Edits to an antibody Fv directed at a DUF465 domain-containing protein

The surface in question is a mostly helical stretch of a DUF465 domain-containing protein from a Gammaproteobacteria bacterium. Aspartates and glutamate are interspersed there with leucines, isoleucines, histidines and arginines, and a short loop interrupts the helices. All structures and changes in binding described here come from computation, not from experiment.

Target sequence: MRCNPTGVQVINNPLTNEEIQALRKKLDQLRLEHRDLDDIIDHLIHSDYPDQLQLKRLKTRKLRLKDLIKQVESRLIPDLDA

Starting Fv: VH: QVQLVQSGAEVKKPGSSVKVSCKASGGPIKSYIISWVRQAPGQGLEWMGWIKRGLDLKNYAQKFQGRVIITADESSNTAYMELNSLKSEDTAVYYCAKMMRYKGPSSSSSSSENEAIWGQGTMVTVSS VL: DIVLTQTPLSLPVSLGDQASISCRSSQSLVNSYGDTYLHWYLQKPGQSPKLLIYKVSNRASGVPDRFSGSGSGTDFTLKISRVEAEDLGVYFCSQEYSYQDITFGAGTKLELK

Predicted starting complex, target first:
């Protein structure tokens, strides 16, 4: 299955500058959320009484964030400015 | 640059409550872990709890469990710490602090964003 | 609770002296990934604490290289190679091994003789 719920169509409609900036802002936000979640999960694993249900929810959310990041990345031109 | 600005000093009577605010600038508060730490006059630092608003996650130190409520409001970019059933030994400076991040890009230009930043402190005096 | 014991509690110095401050943890602060969550803060009079050293030995932004941290497991040291006037204040070690038990040492006051 491709990038969005209906799959990414191979579309040659160029994104506007405004759309690119919106996607880059979204991508920055998603990457920060993923990093923060990863950091928190690592600390909670070393907790005295880790809540396994909470950890499962957080790990699932981390996977969802990673998938969303890939979707946003694929909507930007494949060679995003390094 | 992230900055944390706290509400002003308060004088309270025993048995009452106090709610200290901590307004963030330079970034969205939901992306931070905001910790609350207090310092009684002439004494060391004592952690009270933290909130990660973006994950709906919070923890309280066992000593304060049941008396402290830590919240954050995204629309005002402000965190709050409420301490109930005040006693004279609760007289202290109360700090909010953005916790450091341990993970990030190795060459990140946001290294100061990863570092811990503390608010200026709020003196709370509890006296009869 | 993880207890951090700092020694000395007061350290009188002359400007230009080397200073050394110890922090001992009641348990290892090394996690299963090899990270050690021991940090140092400086609190100057009338100011909030400011991060000085994180994860044992990493200097925070803008911290001069006369500050160095070392140690492992349970024993940690902060050194100042040549004390300057702006270094005076109270030094705290802190640990956040787990986000359930964040604690601080009692502090070491670095002051002029």
């Amino acid at each position: 299955m491709r990038c969005n719920p209906t799959g990414v169509q191979v579309i040659n409609n160029p994104l506007t500058n405004e759309e690119i900036q919106a996607l880059r802002k979204k991508l920055d936000q998603l990457r920060l959320e993923h990093r923060d979640l990863d950091d928190i999960i690592d600390h909670l694993i070393h907790s005295d009484y880790p809540d396994q249900l909470q950890l499962k929810r957080l790990k699932t959310r981390k996977l969802r964030l990673k998938d969303l990041i890939k979707q946003v990345e694929s909507r930007l031109i494949p060679d995003l400015d390094a | 640059q992230v900055q944390l600005v706290q509400s002003g000093a308060e004088v309270k009577k025993p048995g009452s409550s106090v709610k200290v605010s901590c307004k963030a600038s330079g970034g969205p508060i939901k992306s931070y872990i905001i910790s609350w730490v207090r310092q009684a006059p002439g004494q060391g630092l004592e952690w009270m709890g933290w909130i990660k608003r973006g994950l709906d996650l919070k923890n309280y130190a066992q000593k304060f469990q049941g008396r402290v409520i830590i919240t954050a409001d995204e629309s005002s970019n402000t965190a709050y710490m409420e301490l109930n059933s005040l006693k004279s030994e609760d007289t202290a400076v109360y700090y909010c602090a953005k916790m450091m991040r341990y993970k990030g890009p190795s060459s990140s230009s946001s290294s100061s964003e990863n570092e811990a930043i503390w608010g200026q402190g709020t003196m709370v005096t509890v006296s009869s | 609770d993880i207890v951090l014991t700092q020694t000395p509690l007061s350290l009188p110095v002359s400007l230009g002296d080397q200073a050394s401050i110890s922090c001992r943890s009641s348990q290892s602060l090394v996690n299963s990934y090899g990270d050690t969550y021991l940090h140092w803060y400086l609190q100057k009079p009338g100011q909030s604490p400011k991060l000085l050293i994180y994860k044992v030995s990493n200097r925070a932004s803008g911290v001069p290289d006369r500050f160095s941290g070392s140690g492992s497991g349970t024993d940690f040291t902060l050194k100042i190679s040549r004390v300057e006037a702006e270094d005076l204040g109270v030094y705290f070690c802190s640990q956040e091994y787990s986000y359930q038990d964040i604690t601080f040492g009692a502090g070491t006051k670095l002051e002029l003789k």

Binder residues carry the prefix H: (heavy chain) or L: (light chain), and target residues have none. Numbering is sequential along each chain and follows no antibody scheme. Each candidate is made from the running best, initially the starting Fv, and compared with it.

Candidate 1. The edits are H:S31K, H:N59E, H:M100R and L:N31Y, one in each heavy-chain CDR and one in CDR-L1. The starting Fv has no reliably predicted position on the target, so the old residues have no assignable contacts. The calculation disfavors the candidate. Its placement is also uncertain, leaving no structural explanation.

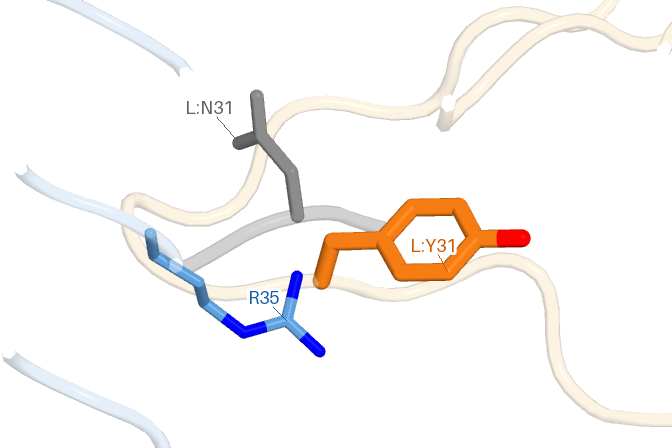
L:N31Y is shown near R35, with the old side chain in gray, the new one in orange and the target in blue. The close-ups each come from a single predicted structure, whose polar contacts are dashed; the text goes by what most predictions agree on, which may be fewer bonds.

Candidate 2. H:L55E and H:L57V alter CDR-H2, while H:S110D and H:N114Y alter CDR-H3. Again, the old residues have no known partners. This set is disfavored by the calculation and yields no dependable binding mode. It adds negative charge against a partly acidic surface, but whether that matters cannot be seen.

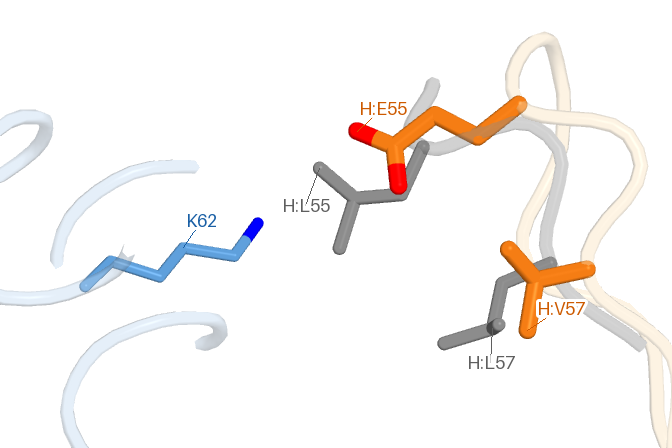
H:L55E and H:L57V are drawn with target residue K62.

Candidate 3. H:S31G removes a small side chain from CDR-H1, and H:G54F puts an aromatic ring in CDR-H2, both at sites without established contacts. The pair is disfavored by the calculation. The Fv still does not settle in a definite place, so the cause is unknown, and the starting Fv remains the running best.

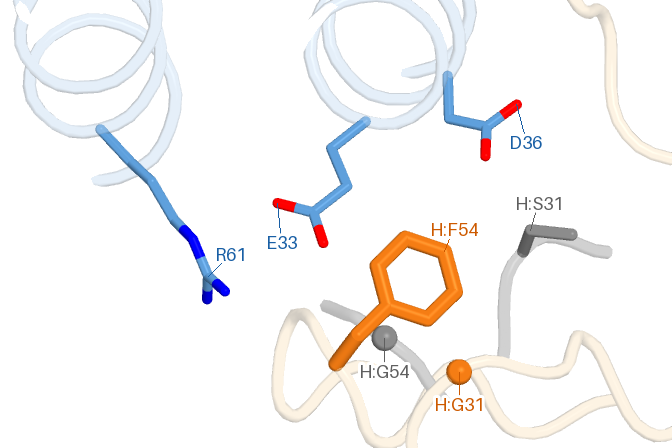
H:G54F and H:S31G appear with E33, D36 and R61.

Candidate 4. Two tyrosines with no defined partners are replaced, by H:Y102S in CDR-H3 and L:Y33K in CDR-L1. The calculation strongly favors the result, which becomes the running best and has a well-defined binding mode. L:K33 forms salt bridges with D38 and D42 and lies against D42, whereas H:S102 only grazes D39 and H43. A positive charge that complements these aspartates plausibly helps fix the Fv in place, although the edits are not tested separately.

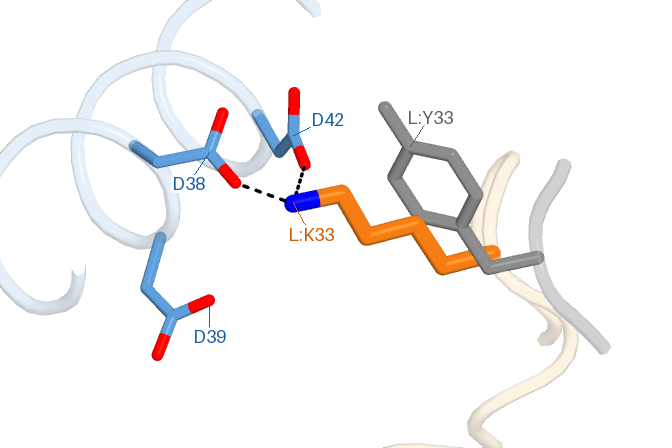
L:Y33K is shown beside D38, D39 and D42.

Candidate 5. H:G54V is combined with H:R101K. The glycine makes marginal contact with R61, and the arginine, in CDR-H3, rests against L32 and forms a salt bridge with D36. The candidate is strongly disfavored by the calculation. H:V54 has a hydrogen bond to R61 involving backbone, but H:K101 only brushes D36 and no longer reaches L32. Keeping the charge may not be enough here: arginine's longer, flatter side chain seems better able to serve both partners. The valine could also contribute to the loss.

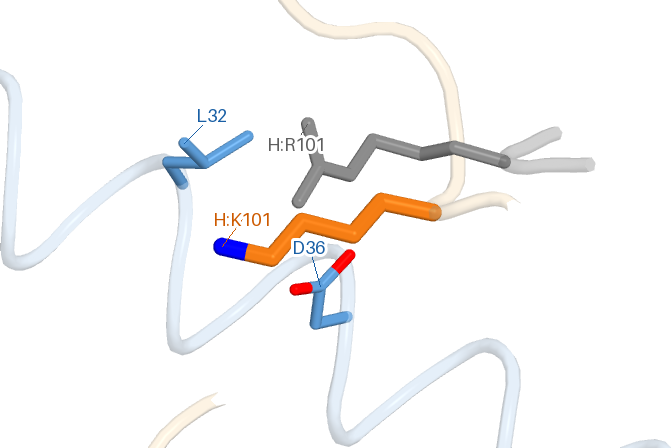
H:R101K is drawn with L32 and D36.

Candidate 6. This candidate carries H:K58Q, H:S102K, L:K33N and L:Q100V. H:K58 lightly touches Q54, and H:S102 does the same at D39 and H43. L:K33 pairs with D38 and D42, while L:Q100, in CDR-L3, lies against L44 and S47 and hydrogen-bonds to S47. The calculation disfavors the combination by a wide margin, and the binding mode becomes uncertain again. Neutral asparagine cannot replace the lysine's salt bridges, which is a likely cause, though the other edits prevent a firm assignment.

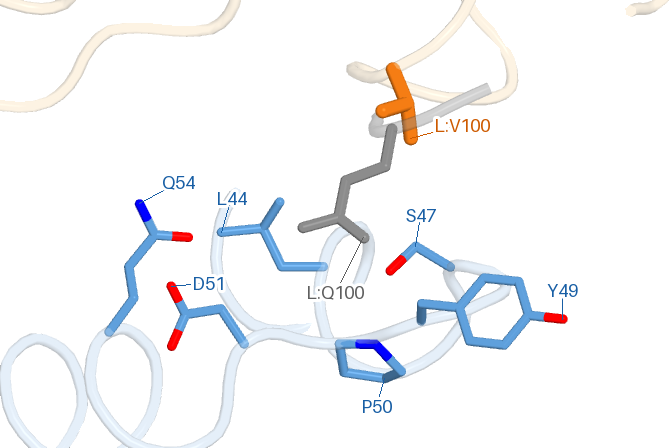
L:Q100V is shown with nearby target residues, including L44, S47 and Q54.

Candidate 7. H:G54R and H:S106R add arginines to CDR-H2 and CDR-H3. The glycine skims R61, and the serine has no persistent partner. The calculation is essentially indifferent, and the running best is unchanged. H:R54 leans on E33 without forming a salt bridge, H:R106 finds no lasting contact, and L:K33 loses its packing against D42. There appears to be room for a large residue at H:54, but positive charge with no acidic partner bound to it seems to add little.

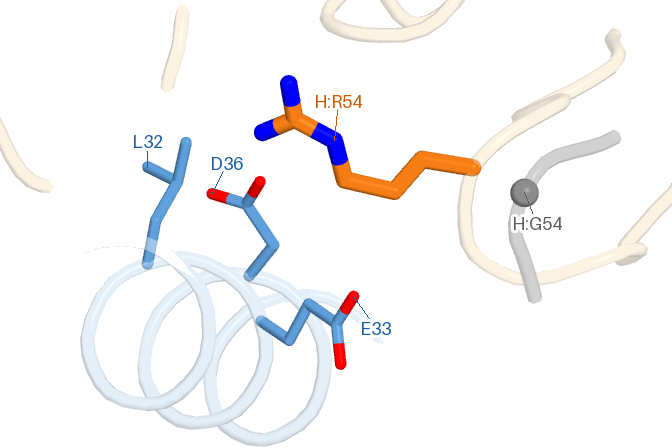
H:G54R appears with L32, E33 and D36.

Candidate 8. H:S102Y accompanies L:N31S, L:Y37G and L:Y99V. H:S102 is in slight contact with D39 and H43, and L:N31 with H46. L:Y37 rests on H43, while L:Y99 covers I40 and H43 and shares a backbone-to-backbone hydrogen bond with H43. These edits are strongly disfavored by the calculation. H:Y102 now meets H43 and L:S31 meets H46, but L:G37 has no steady contact. L:V99 lies against H43 and L44, giving up I40 and the hydrogen bond, and L:E96 loses its backbone hydrogen bond to H43. Removing both light-chain rings probably dismantles much of the pocket around this histidine.

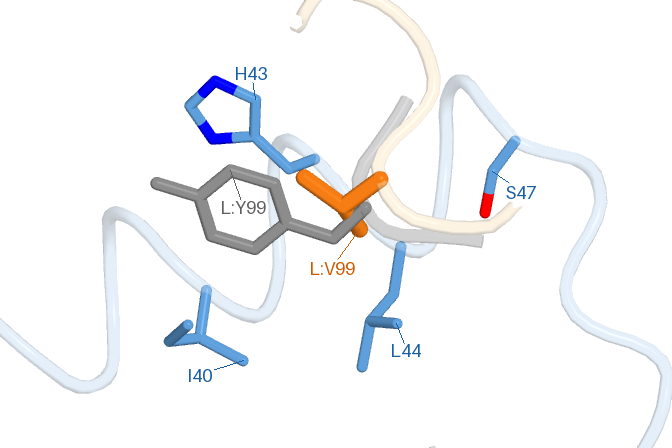
L:Y99V is drawn with I40, H43, L44 and S47.

Candidate 9. The edits are H:L55D and L:Y99W. The leucine contacts E33, L37 and R61, with a backbone hydrogen bond to R61, and the tyrosine sits on I40 and H43, its backbone bonded to that of H43. The calculation disfavors this pair. H:D55 gains a salt bridge with R61 but loses the leucine's packing. L:W99 spreads over D39, I40 and H43 without the backbone bond, and H:K52 loses its salt bridge with D36. The new ion pair apparently does not repay these losses, and an aspartate may be ill-suited to a site so near E33.

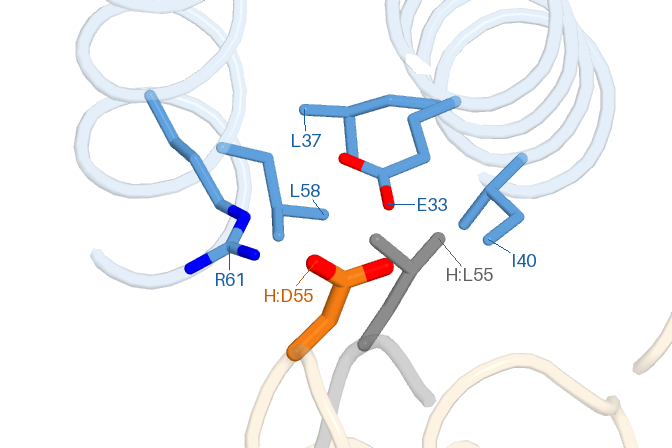
H:L55D is shown among E33, L37, I40, L58 and R61.

Candidate 10. H:L57K and L:Y99E introduce charges where H:L57 nestles against I40 and L58 and where L:Y99 engages I40 and H43. The candidate is heavily disfavored by the calculation, and no reliable placement survives. Both old residues cover I40, so the likely problem is the cost of burying charged groups against a nonpolar patch.

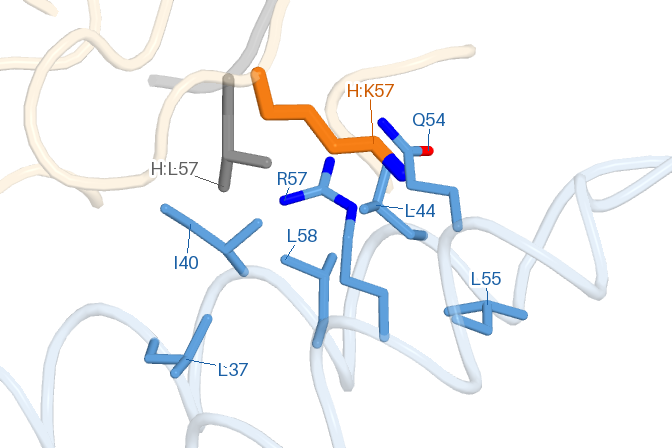
H:L57K is drawn with surrounding target residues, including L37, I40, L44 and L58.

Candidate 11. Adjacent CDR-H2 residues change through H:G54S and H:L55Q. Beforehand, the glycine just reaches R61, while the leucine lies against E33, L37 and R61 and has a backbone hydrogen bond to R61. The calculation favors the candidate, and it becomes the running best. H:S54 hydrogen-bonds to E33. H:Q55 hydrogen-bonds to both E33 and R61 while keeping the L37 contact and the backbone bond. H:K52 gains a salt bridge with E33, although L:K33 loses its packing against D42. Glutamine plausibly suits this site because its neutral amide can donate to an acid and accept from a base, but the serine may share the credit.

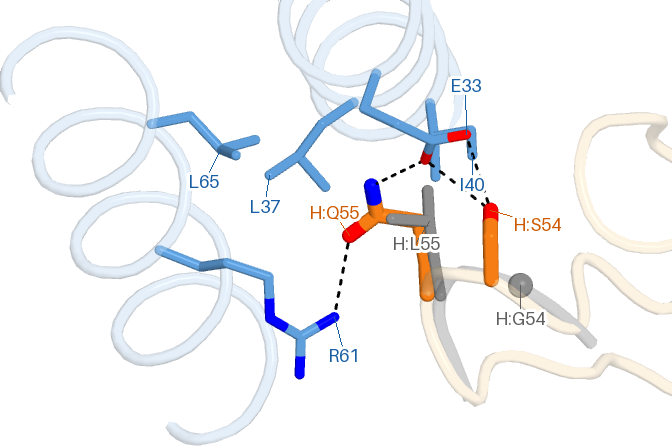
H:L55Q and H:G54S appear with E33, L37, I40, R61 and L65.

Candidate 12. The edits are H:K52L, H:L57I, H:K103R and L:Y99W. H:K52 forms salt bridges with E33 and D36 and lies along D36 and I40. H:L57 contacts I40 and L58, H:K103 pairs with D38 and rests on D39, and L:Y99 covers I40 and H43. The calculation strongly disfavors this set. H:L52 retains only a faint contact with I40, and H:R103 shifts to R35, leaving D38. H:I57 and L:W99 keep their predecessors' partners, adding a contact with Q54 and a hydrogen bond to H43, respectively. New hydrogen bonds involving backbone form at R57 and H46, but H:S54 releases E33 and H:R101 leaves L32. The loss of the lysine salt bridges probably outweighs the gains.

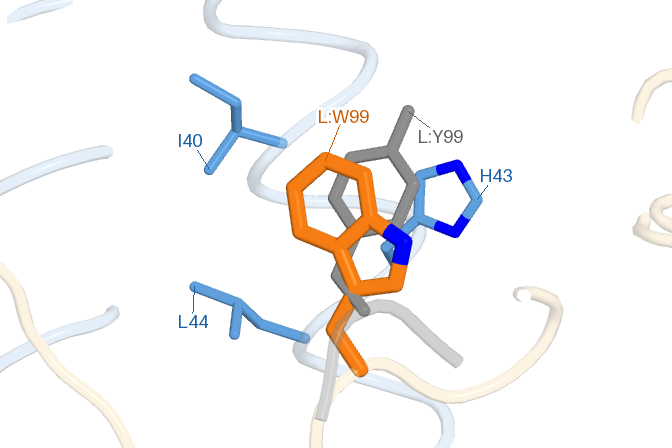
L:Y99W is shown with I40, H43 and L44.

Candidate 13. H:S102H replaces a serine that now hydrogen-bonds to D39, and L:Y37V replaces a tyrosine lying against H43. Together they are disfavored by the calculation. H:H102 contacts D39 and H43 without the hydrogen bond, and L:V37 scarcely reaches H43. Elsewhere, L:S32 and L:S98 engage H46, and L:K33 settles back against D42. With so many gains, the contacts explain the outcome only in part, but valine may be too short to support H43.

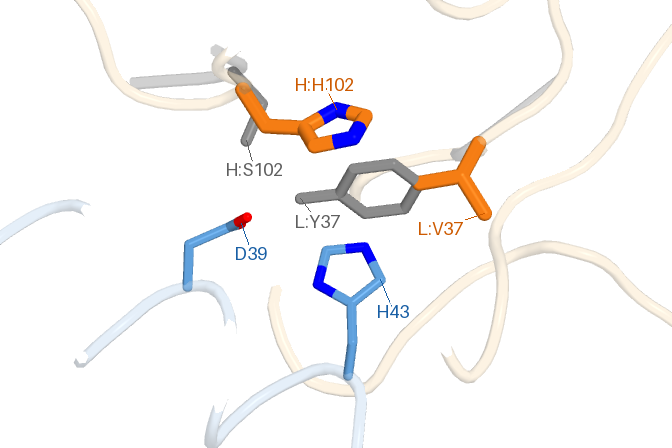
H:S102H and L:Y37V are drawn with D39 and H43.

Candidate 14. H:Q55L is joined by H:K103Y, L:Y37F and L:Q100R. H:Q55 links E33 and R61 and touches L37, H:K103 engages D38 and D39, L:Y37 rests on H43, and L:Q100 touches and hydrogen-bonds to S47. The calculation disfavors the candidate by a large margin. H:L55 lies against L37 and R61, with a backbone hydrogen bond to R57, but cannot make the amide's bonds. H:Y103 moves to L32 and R35, L:F37 has no lasting contact, and L:R100 only grazes L44 and S47. L:E96 also loses its backbone bond to H43. Several polar interactions disappear together, and new contacts with D42, Q54 and R61 apparently do not compensate.

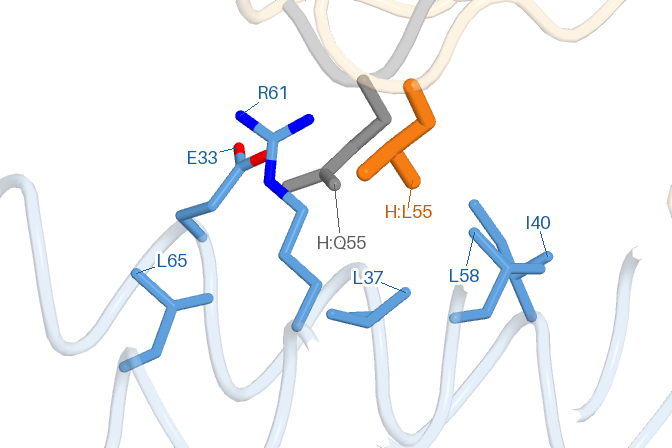
H:Q55L is shown among E33, L37, I40, L58, R61 and L65.

Candidate 15. This candidate combines H:S31T, H:S102Y, L:Y97M and L:Q100T. H:S31 lightly touches E33 and D36, and H:S102 hydrogen-bonds to D39. L:Y97 has a backbone hydrogen bond to H43 and both touches and hydrogen-bonds to H46, while L:Q100 is bonded to S47. The combination is favored by the calculation and becomes the running best. H:T31 rests against L32, H:Y102 against D39 and H43, L:M97 against H46, and L:T100 against S47. In addition, H:K103 closes on D38, L:K33 on D42, and L:S32 gains a backbone hydrogen bond to H46. A closer overall fit may make up for the lost hydrogen bonds. The return of H:Y102 also suggests that L:Y33K was the more important edit in candidate 4.

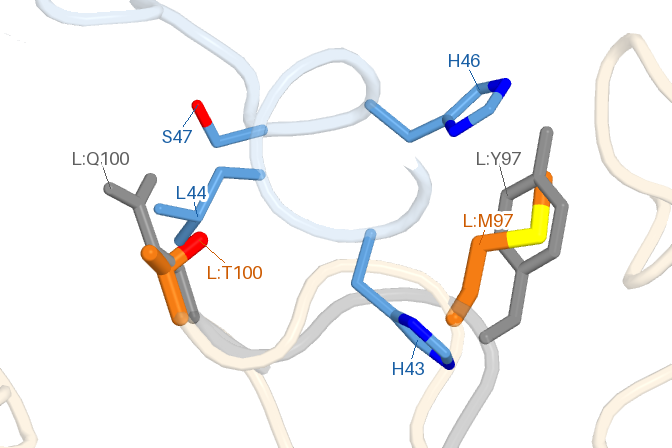
L:Q100T and L:Y97M appear with H43, L44, H46 and S47.

Candidate 16. The edits are H:R101Y, L:S32A, L:Y37I and L:T100R. H:R101 spans L32 and D36, with a salt bridge to the latter. L:S32 has a backbone hydrogen bond to H46, L:Y37 contacts H43, and L:T100 contacts S47. The calculation strongly disfavors the result, whose position on the target is no longer dependable. Loss of the arginine and of the ring beside H43 would fit earlier candidates, but no single cause can be identified.

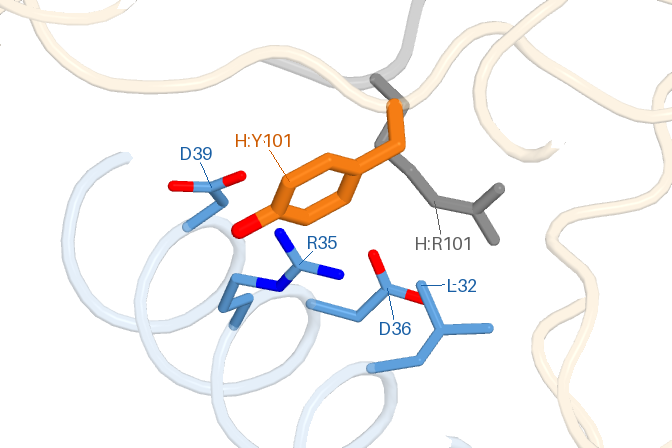
H:R101Y is drawn with L32, R35, D36 and D39.

Candidate 17. H:T31R and H:Q55K place basic residues where the threonine touches L32 and where the glutamine links E33 to R61 beside L37. This pair is strongly disfavored by the calculation and leaves the binding mode unresolved. A lysine might pair with E33, but it cannot accept a hydrogen bond from R61 through its side chain and may repel it. The arginine may also crowd L32.

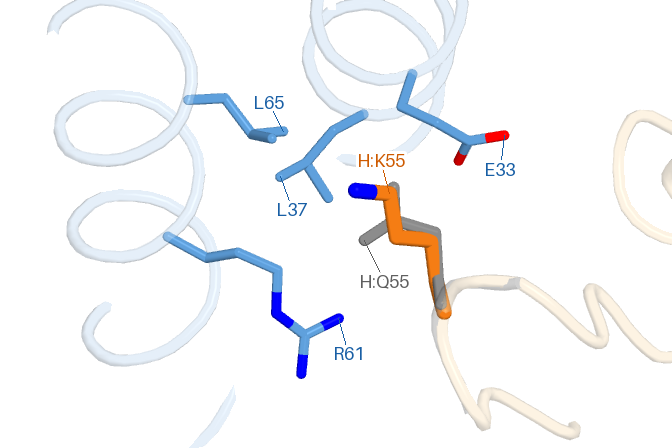
H:Q55K is shown with E33, L37, R61 and L65.

The best design overall is candidate 15, which the calculation strongly favors over the starting Fv and places on the target with confidence. It differs from the start by H:S31T, H:G54S, H:L55Q, L:Y33K, L:Y97M and L:Q100T, with H:102 back at tyrosine.

Final Fv: VH: QVQLVQSGAEVKKPGSSVKVSCKASGGPIKTYIISWVRQAPGQGLEWMGWIKRSQDLKNYAQKFQGRVIITADESSNTAYMELNSLKSEDTAVYYCAKMMRYKGPSSSSSSSENEAIWGQGTMVTVSS VL: DIVLTQTPLSLPVSLGDQASISCRSSQSLVNSKGDTYLHWYLQKPGQSPKLLIYKVSNRASGVPDRFSGSGSGTDFTLKISRVEAEDLGVYFCSQEMSYTDITFGAGTKLELK

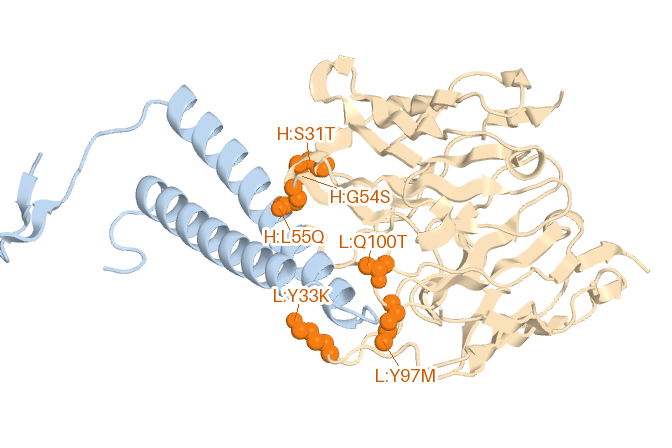
The final complex is shown with the target in pale blue, the binder in pale orange and the side chains that differ from the start as orange spheres.

Because every candidate carries several edits, the preferences at individual positions remain inferences. The predictions favor basic side chains placed directly on the target's acids: H:K52 at E33 and D36, H:R101 at D36, H:K103 at D38 and D42, and L:K33 at D42. They favor neutral hydrogen-bonding residues where acid and base adjoin, with H:S54 at E33 and H:Q55 between E33 and R61. Nonpolar cover suits I40 and L58, supplied by H:L57 and, at I40, by H:I33 and L:Y99. H43 is best served by the tyrosines L:Y37, L:Y99 and H:Y102, while the margins accept H:T31 at L32, L:M97 at H46 and L:T100 at S47.

The predictions argue against replacing the paired basic residues, even by exchanging lysine and arginine, and against charge at H:55 or over I40. They also discourage changing the light-chain tyrosines around H43, and they show no benefit from extra positive charge that forms no salt bridge.